Researcher: The binder covers a surface made of a helix and several neighboring loops on the ribosomal protein S18 acetylase RimI-like enzyme from Actinomycetes.

The target sequence, possibly a single domain, is: MTVEIRPAVPAEYDAVGELTVEAYSHDGFVRGEYAMTLRAAADRAAKAELWVAADASGLLGTVTYCPVGSVYREIGRDDEGEFRMLGVAGRARGLGIGTALTEHCISRTRELGQRRIVMSSAVYMTTAHRIYERLGFVRLPERDWSPIPGVDLYAFALDL

The starting design, an 88-residue minibinder, is: SRSRDELIRVVFRIAQYASVLVQRGNPNILDELLDLVDESLPNPKLRERARRVARRAARFIEEHQDEPDFEERFERMMMRELEKVNAE

In silico complex, binder last:
């Protein structure tokens, strides 16, 4: 079926929040540990770009694109794109949704005239890391960082 | 405002770190949360506002962590703190 990638609409924000929490919980994250941030889809839509992948059956996945100026940026410099919180619904896994959403973020970065896109991801999200490597992302170890003690994130970059 | 957005980001980090500290049974939750705030916010007024959130979180954990559905109740309490910050 036809998959559309588009901005989330306000009626979808609660569902996007729950989709994101469910996607991260599948990888073994404790829901309370990060769930508040993941569930806050309305805040992300207001302060960044909240994108969804959807078809006739509903939401399949989500990603937050963080343009220059957004408070949601973590490691991106002013000449770089950044995205966060990529999540794919359980029923949509294996359908290329994570790849499609990542490719969308790459396209957004090109549209904005920037030559590099970055992101950071937890060390044990190995399935997501495979998507990034297949798309040509490489480690950017000098941007590895820790948002809180005991949580370490690997940085990745793709030159465009 | 940028100041309010930065404070909101730290409130999210307080919620995340508090949850980790509870899961690990860390006995120094308040001190750890205050250190996080002090390292995250150079502006003294923002820092003091965030320290109040950290103290509220630590007190809630002390009073409620053994209660049923603690994690859900903690998230709701932290969302209320976020809403207060966002309204200021």
């Amino acid at each position: 079926m036809t998959v559309e990638i588009r901005p989330a609409v306000p009626a979808e924000y609660d569902a996007v929040g729950e989709l994101t929490v469910e996607a991260y919980s599948h990888d073994g994250f404790v829901r309370g540990e990060y769930a508040m941030t993941l569930r806050a889809a309305a805040d992300r839509a207001a302060k960044a770009e909240l994108w969804v992948a959807a078809d006739a059956s509903g939401l399949l996945g989500t990603v937050t694109y963080c343009p220059v100026g957004s408070v949601y940026r973590e490691i991106g410099r002013d000449d770089e794109g950044e995205f966060r919180m990529l999540g794919v619904a359980g029923r949509a896994r294996g359908l290329g949704i994570g790849t499609a959403l990542t490719e969308h973020c790459i396209s957004r970065t090109r549209e904005l005239g920037q030559r590099r896109i970055v992101m950071s991801s937890a060390v044990y999200m190995t399935t997501a890391h495979r998507i990034y490597e297949r798309l040509g992302f490489v480690r950017l170890p000098e941007r590895d960082w820790s948002p809180i003690p005991g949580v370490d994130l690997y940085a990745f970059a793709l030159d465009l | 405002s940028r100041s309010r957005d930065e404070l909101i980001r730290v409130v999210f980090r307080i919620a995340q770190y508090a949850s980790v500290l509870v899961q690990r049974g860390n006995p120094n939750i308040l001190d750890e949360l205050l250190d996080l705030v002090d390292e995250s916010l150079p502006n003294p007024k923002l820092r003091e506002r965030a320290r109040r959130v950290a103290r509220r979180a630590a007190r809630f954990i002390e009073e409620h962590q053994d209660e049923p559905d603690f994690e859900e109740r903690f998230e709701r309490m932290m969302m209320r703190e976020l809403e207060k910050v966002n309204a200021e």

How do they meet?

Modeller: Binder helix 1 lies against the target helix carrying E33, Y34 and M36, and reaches the target loops around V71 and I148. Binder helix 4 also covers target M36. All structures and binding effects here are inferred by computation, not measured. Each variant is compared with the parent sequence, the best design so far.

Researcher: What does R24H do in binder helix 1?

Modeller: It is predicted to be very harmful. Binder R24 only grazes target P149 and G150, yet the histidine variant cannot be placed reliably. Those light contacts do not explain the loss.

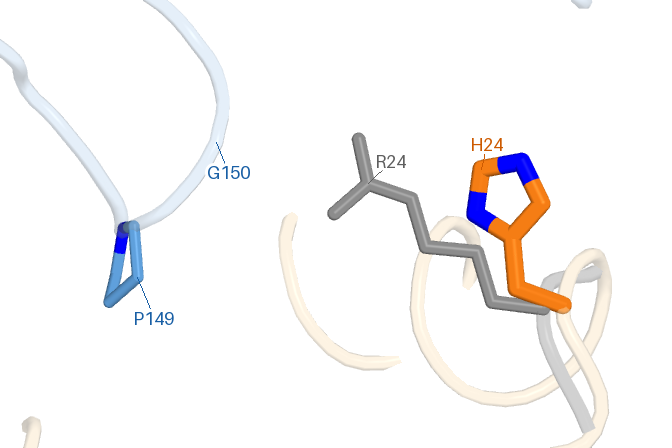
R24H on the parent's pose near target P149 and G150, with the old side chain gray, the new one orange and target residues blue. Throughout, dashed lines are the polar contacts of just the one model drawn; the discussion ignores those that don't recur across predictions.

Researcher: And M79F, in helix 4?

Modeller: This is computed to be neutral, so the parent sequence stays. Methionine touches target M36, and phenylalanine also reaches R39 and A40, to no evident advantage.

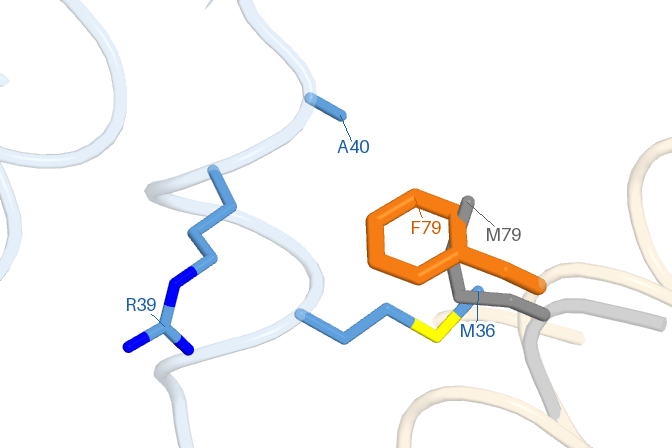
M79F with target M36, R39 and A40.

Researcher: What about R2L, D5L and V11Y in helix 1?

Modeller: Together they are computed to be strongly unfavorable. Binder D5 rests on target V71, while R2 and V11 skim target G69 and M36, respectively. The variant has no dependable pose, and no single substitution can be blamed.

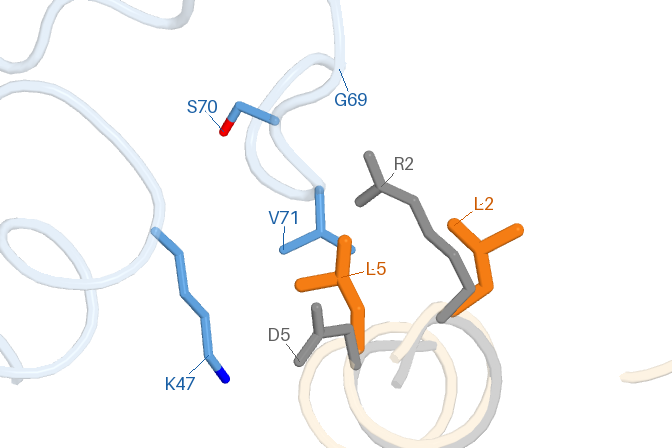
D5L and R2L on the parent's pose, with target K47, G69, S70 and V71.

Researcher: How does Q16W fare, midway along helix 1?

Modeller: It is predicted to be helpful and enters the parent sequence. Tryptophan keeps glutamine's contacts with target E33, Y34 and I148 and adds P147 and V151. Its broad ring probably fills the space between the target helix and this nonpolar loop.

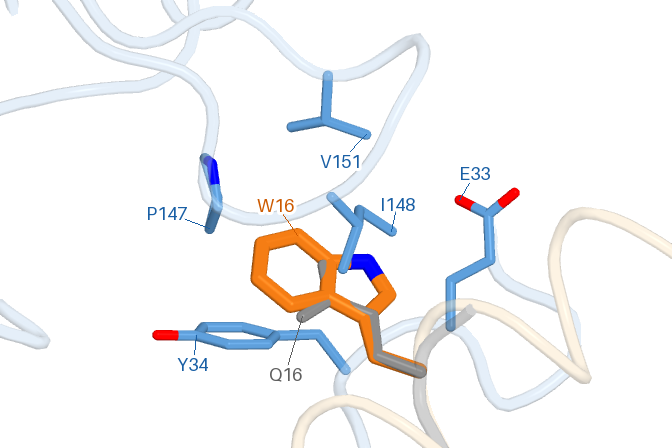
Q16W with target E33, Y34, P147, I148 and V151.

Researcher: What of R13F and Y17I in helix 1, with N86E in helix 4?

Modeller: The set is predicted to be severely harmful, leaving no trustworthy placement. In the parent, binder R13 forms a salt bridge with target E74 and touches W145 and I148. Binder Y17 lies on target I148 and P149, and binder N86 brushes target K47. Phenylalanine cannot keep the salt bridge, which may contribute.

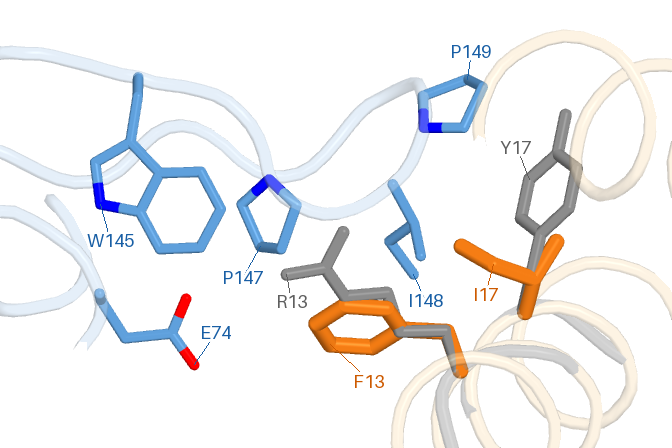
R13F and Y17I on the parent's pose, with target E74, W145, P147, I148 and P149.

Researcher: And W16I?

Modeller: That is computed to be highly unfavorable, with no reliable pose. Isoleucine is hydrophobic too, but is presumably too short to span from target Y34 to the I148 loop, as both tryptophan and glutamine do.

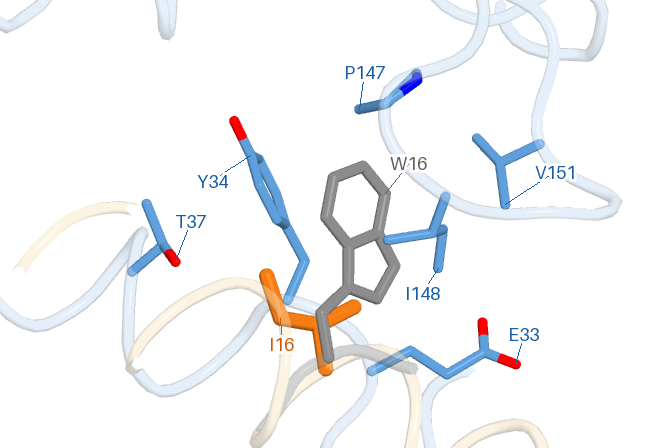
W16I on the parent's pose, with target E33, Y34, P147, I148 and V151.

Researcher: What happens with F12M and Y17F, plus L36R in helix 2?

Modeller: They are predicted to be very harmful, and the binder's placement becomes uncertain. Binder F12 normally covers target M36, T37 and A40, while binder Y17 and L36 meet target I148. Losing a ring or putting charge beside a nonpolar loop could matter, but the effects are not separated.

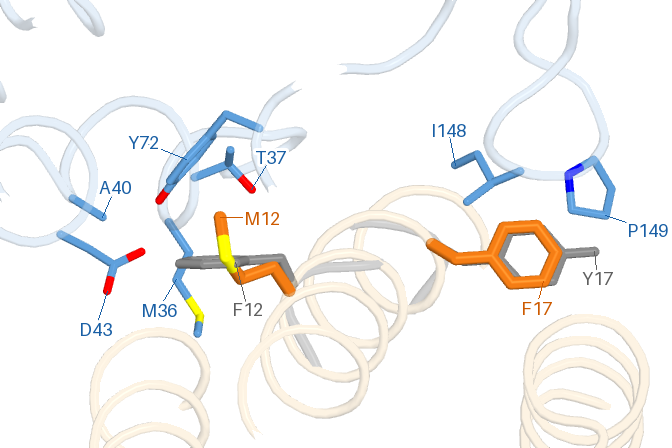
F12M and Y17F on the parent's pose, with target M36, T37, A40, I148 and P149.

Researcher: How about R9K and A15S in helix 1, with M79F?

Modeller: This combination is computed to be favorable, and all three carry forward. Binder R9 hydrogen-bonds to the target V71 backbone, whereas lysine leans on V71 and bonds to the R73 backbone. Binder S15 sits more firmly against target M36 than alanine does, and F79 shifts from target M36 to A40. Elsewhere, binder F12 gains target Y72, and binder Q23 bonds to the target R31 backbone. M79F alone is neutral in an earlier parent, and the credit here belongs to the group.

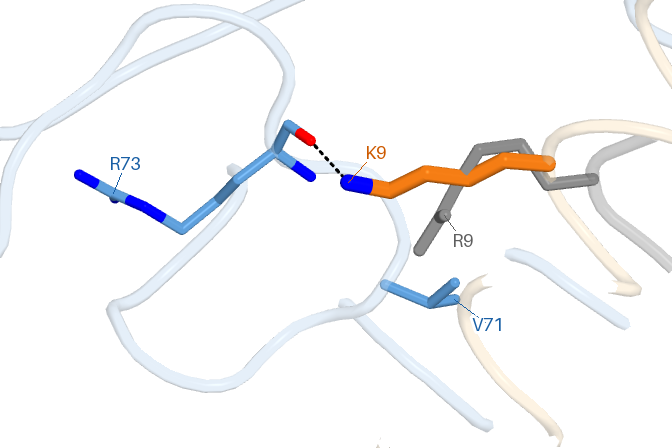
R9K with target V71 and R73.

Researcher: What do V20N, L36I and E75W do, in helices 1, 2 and 4?

Modeller: They are computed to be strongly unfavorable, with no settled pose. In the parent, binder V20 touches target E33, L36 touches target I148, and E75 lies on target M36 while pairing with R39. Trading that salt bridge for a bulky ring is one possible cause.

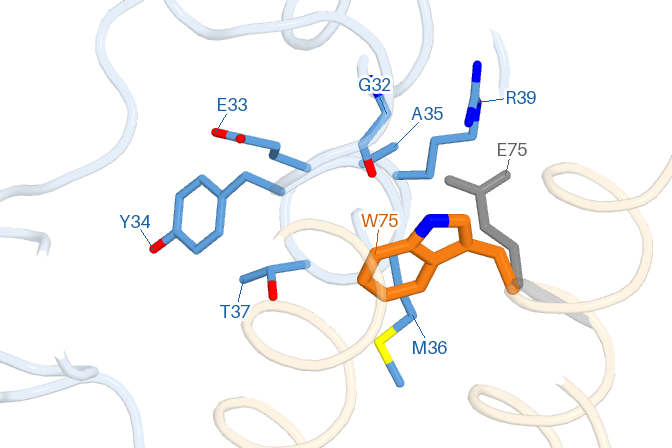
E75W on the parent's pose, with target A35, M36 and R39.

Researcher: And R2P with I8V, early in helix 1?

Modeller: The pair is predicted to be harmless, but offers no gain and is not kept. Binder position 2 has no lasting target contact either way, and valine preserves isoleucine's contact with target V71.

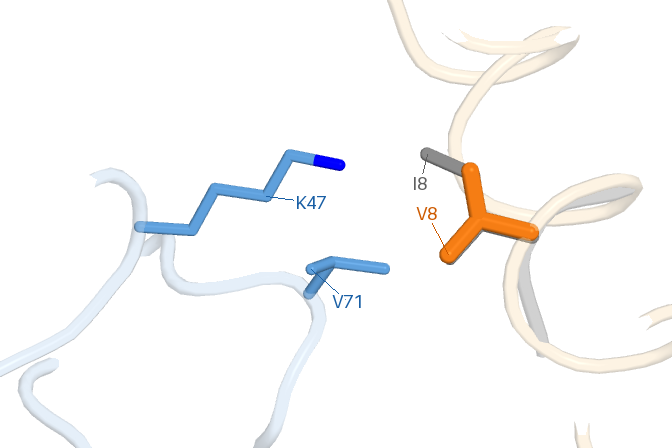
I8V with target K47 and V71.

Researcher: What about S19D in helix 1 and L82V in helix 4?

Modeller: This variant is predicted to be harmful. Binder position 19 keeps target E33 and adds G32, and position 82 stays on target M36. However, hydrogen bonds from binder Q23 to target R31 and from binder N86 to target K47 disappear. Aspartate beside the acidic E33 may unsettle the fit, though the smaller valine could also contribute.

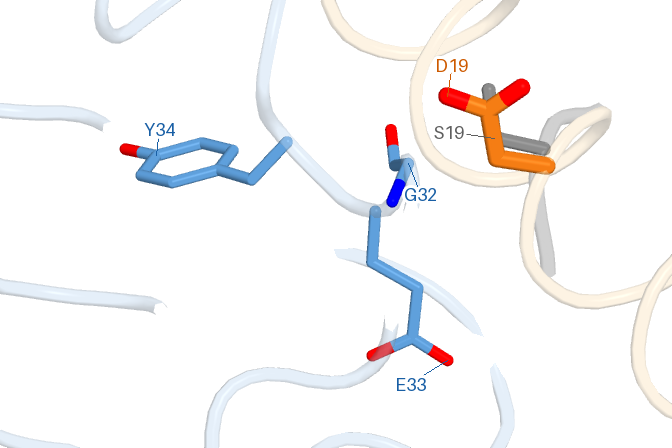
S19D with target G32, E33 and Y34.

Researcher: How do I8V and V20Y fare with E72R, in helix 4?

Modeller: They are computed to be neutral overall and are not adopted. Tyrosine keeps target E33 and reaches I148, G150 and V151. Binder R24 gains a salt bridge with target E33, and binder F12 meets target D43. On the other hand, binder V8 leaves target V71, R72 sits near the like-charged target R39, and binder K9 and Q23 lose their backbone bonds. Binder F12 also loses target Y72. Gains and losses may cancel.

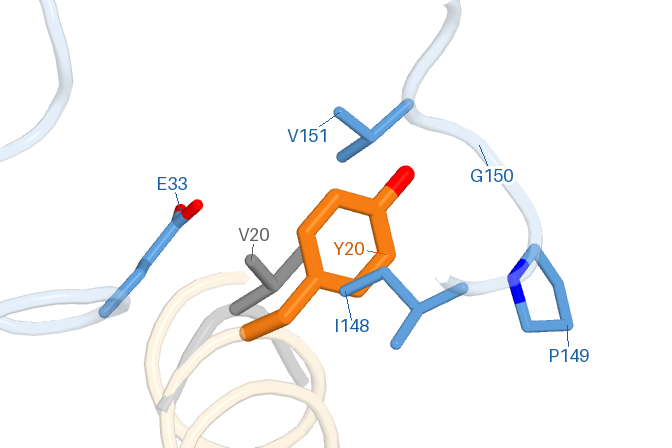
V20Y with target E33, I148, P149, G150 and V151.

Researcher: And V20Y alone?

Modeller: It is predicted to be harmless but no better, so the parent sequence stands. The ring adds target I148 and V151, binder R24 again pairs with target E33, and binder E71 bonds to the target G32 backbone. Binder R13 and L36 lose target I148, perhaps offsetting this.

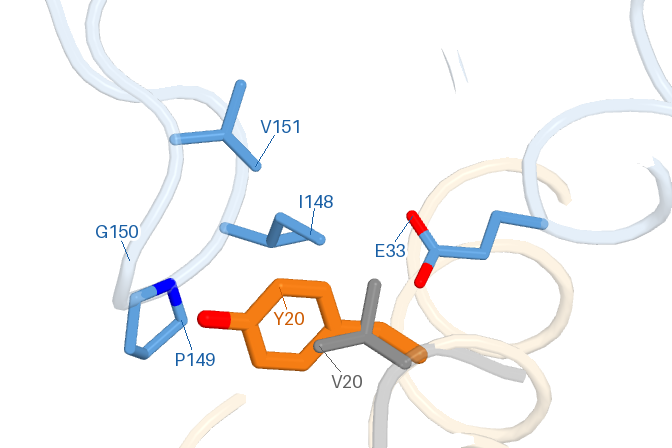
V20Y beside target E33 and residues I148 through V151.

Researcher: What comes of R24N with E71Q, in helices 1 and 4?

Modeller: The result is computed to be highly unfavorable. Neither original residue holds a steady target contact in this parent, and afterward binder Q71 merely grazes target G32. The contacts leave this unexplained.

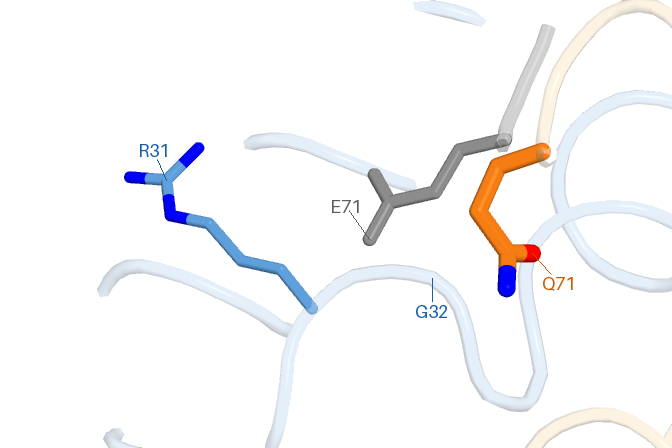
E71Q with target R31 and G32.

Researcher: What about F12R and W16R?

Modeller: These are predicted to be severely harmful, with no credible placement. Binder F12 covers target M36, T37, A40 and Y72, and W16 links target Y34 to the I148 loop. Charged, flexible arginines probably suit these largely nonpolar sites poorly.

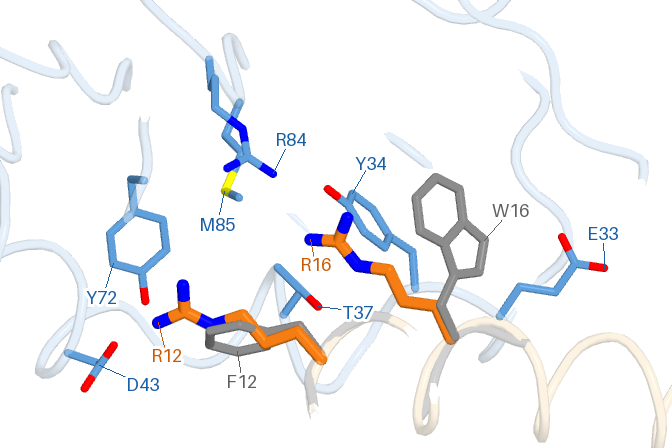
W16R and F12R on the parent's pose, with target E33, Y34, T37, D43 and Y72.

Researcher: And V20Y with E72R?

Modeller: This pair is computed to be favorable and joins the parent sequence. Binder Y20 extends from target E33 to I148, G150 and V151, and binder R24 pairs with E33. Where binder E72 has no steady contact, arginine forms a salt bridge with target E18 and lies against R39 despite their like charges. Binder F12 loses target A40, and R13 loses target W145 and I148. Since V20Y alone is neutral, E72R appears to help alongside it. The same pair with I8V is also neutral, suggesting that binder I8 matters in this setting.

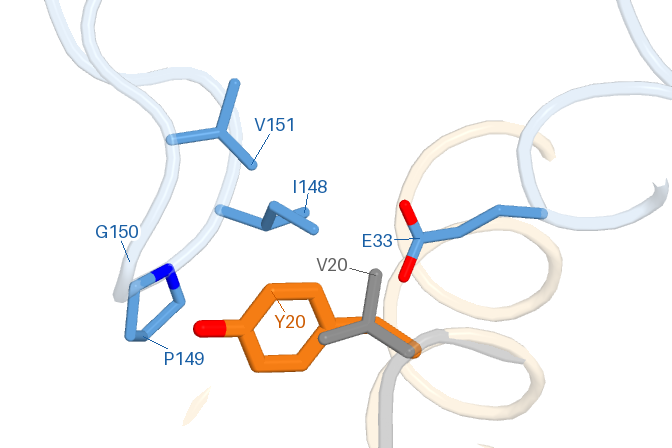
V20Y among target E33, I148, P149, G150 and V151.

Researcher: What do Y20F and R24I do?

Modeller: They are predicted to be very harmful. Phenylalanine gives up tyrosine's packing and only skims target I148 and P149. Isoleucine loses the salt bridge to target E33, and binder N86 loses a hydrogen bond to target D43. The missing hydroxyl, the missing charge or both could be responsible.

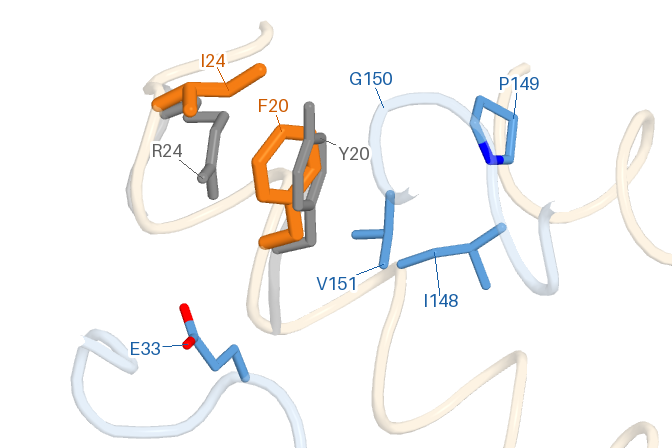
Y20F and R24I with target E33, I148, P149, G150 and V151.

Researcher: Which design is best overall?

Modeller: The one carrying R9K, A15S, Q16W, V20Y, E72R and M79F. It is computed to be far more favorable than the start, with a confidently predicted interface.

Its sequence is: SRSRDELIKVVFRISWYASYLVQRGNPNILDELLDLVDESLPNPKLRERARRVARRAARFIEEHQDEPDFERRFERMMFRELEKVNAE

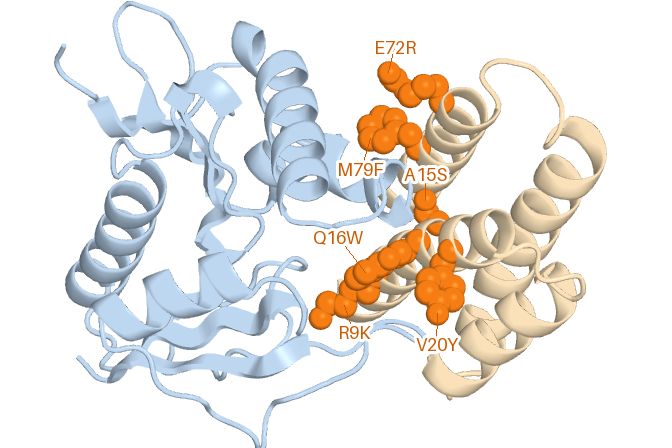
The final complex, with the target pale blue, the binder pale orange and side chains that differ from the start as orange spheres.

Researcher: What does this target want from a binder?

Modeller: The predictions favor an aromatic face on helix 1. Binder W16, the clearest single gain, spans target Y34 and the I148 loop. Binder F12 covers target M36, T37 and Y72, while Y17 and Y20 meet the I148 loop. Binder I8 rests on target V71, and S15 and M78 on target M36.

Around that core, they favor complementary charges: binder R13 with target E74, R24 with target E33, R72 with target E18, and E75 with target R39. Binder K9 and Q23 add hydrogen bonds to the target backbone.

They disfavor a short branched residue at binder position 16 and, on evidence from combined substitutions, arginines at 12 and 16 or an acid at 19. They also favor keeping binder R24, since every variant that replaces it fares far worse, even where its contacts offer no reason.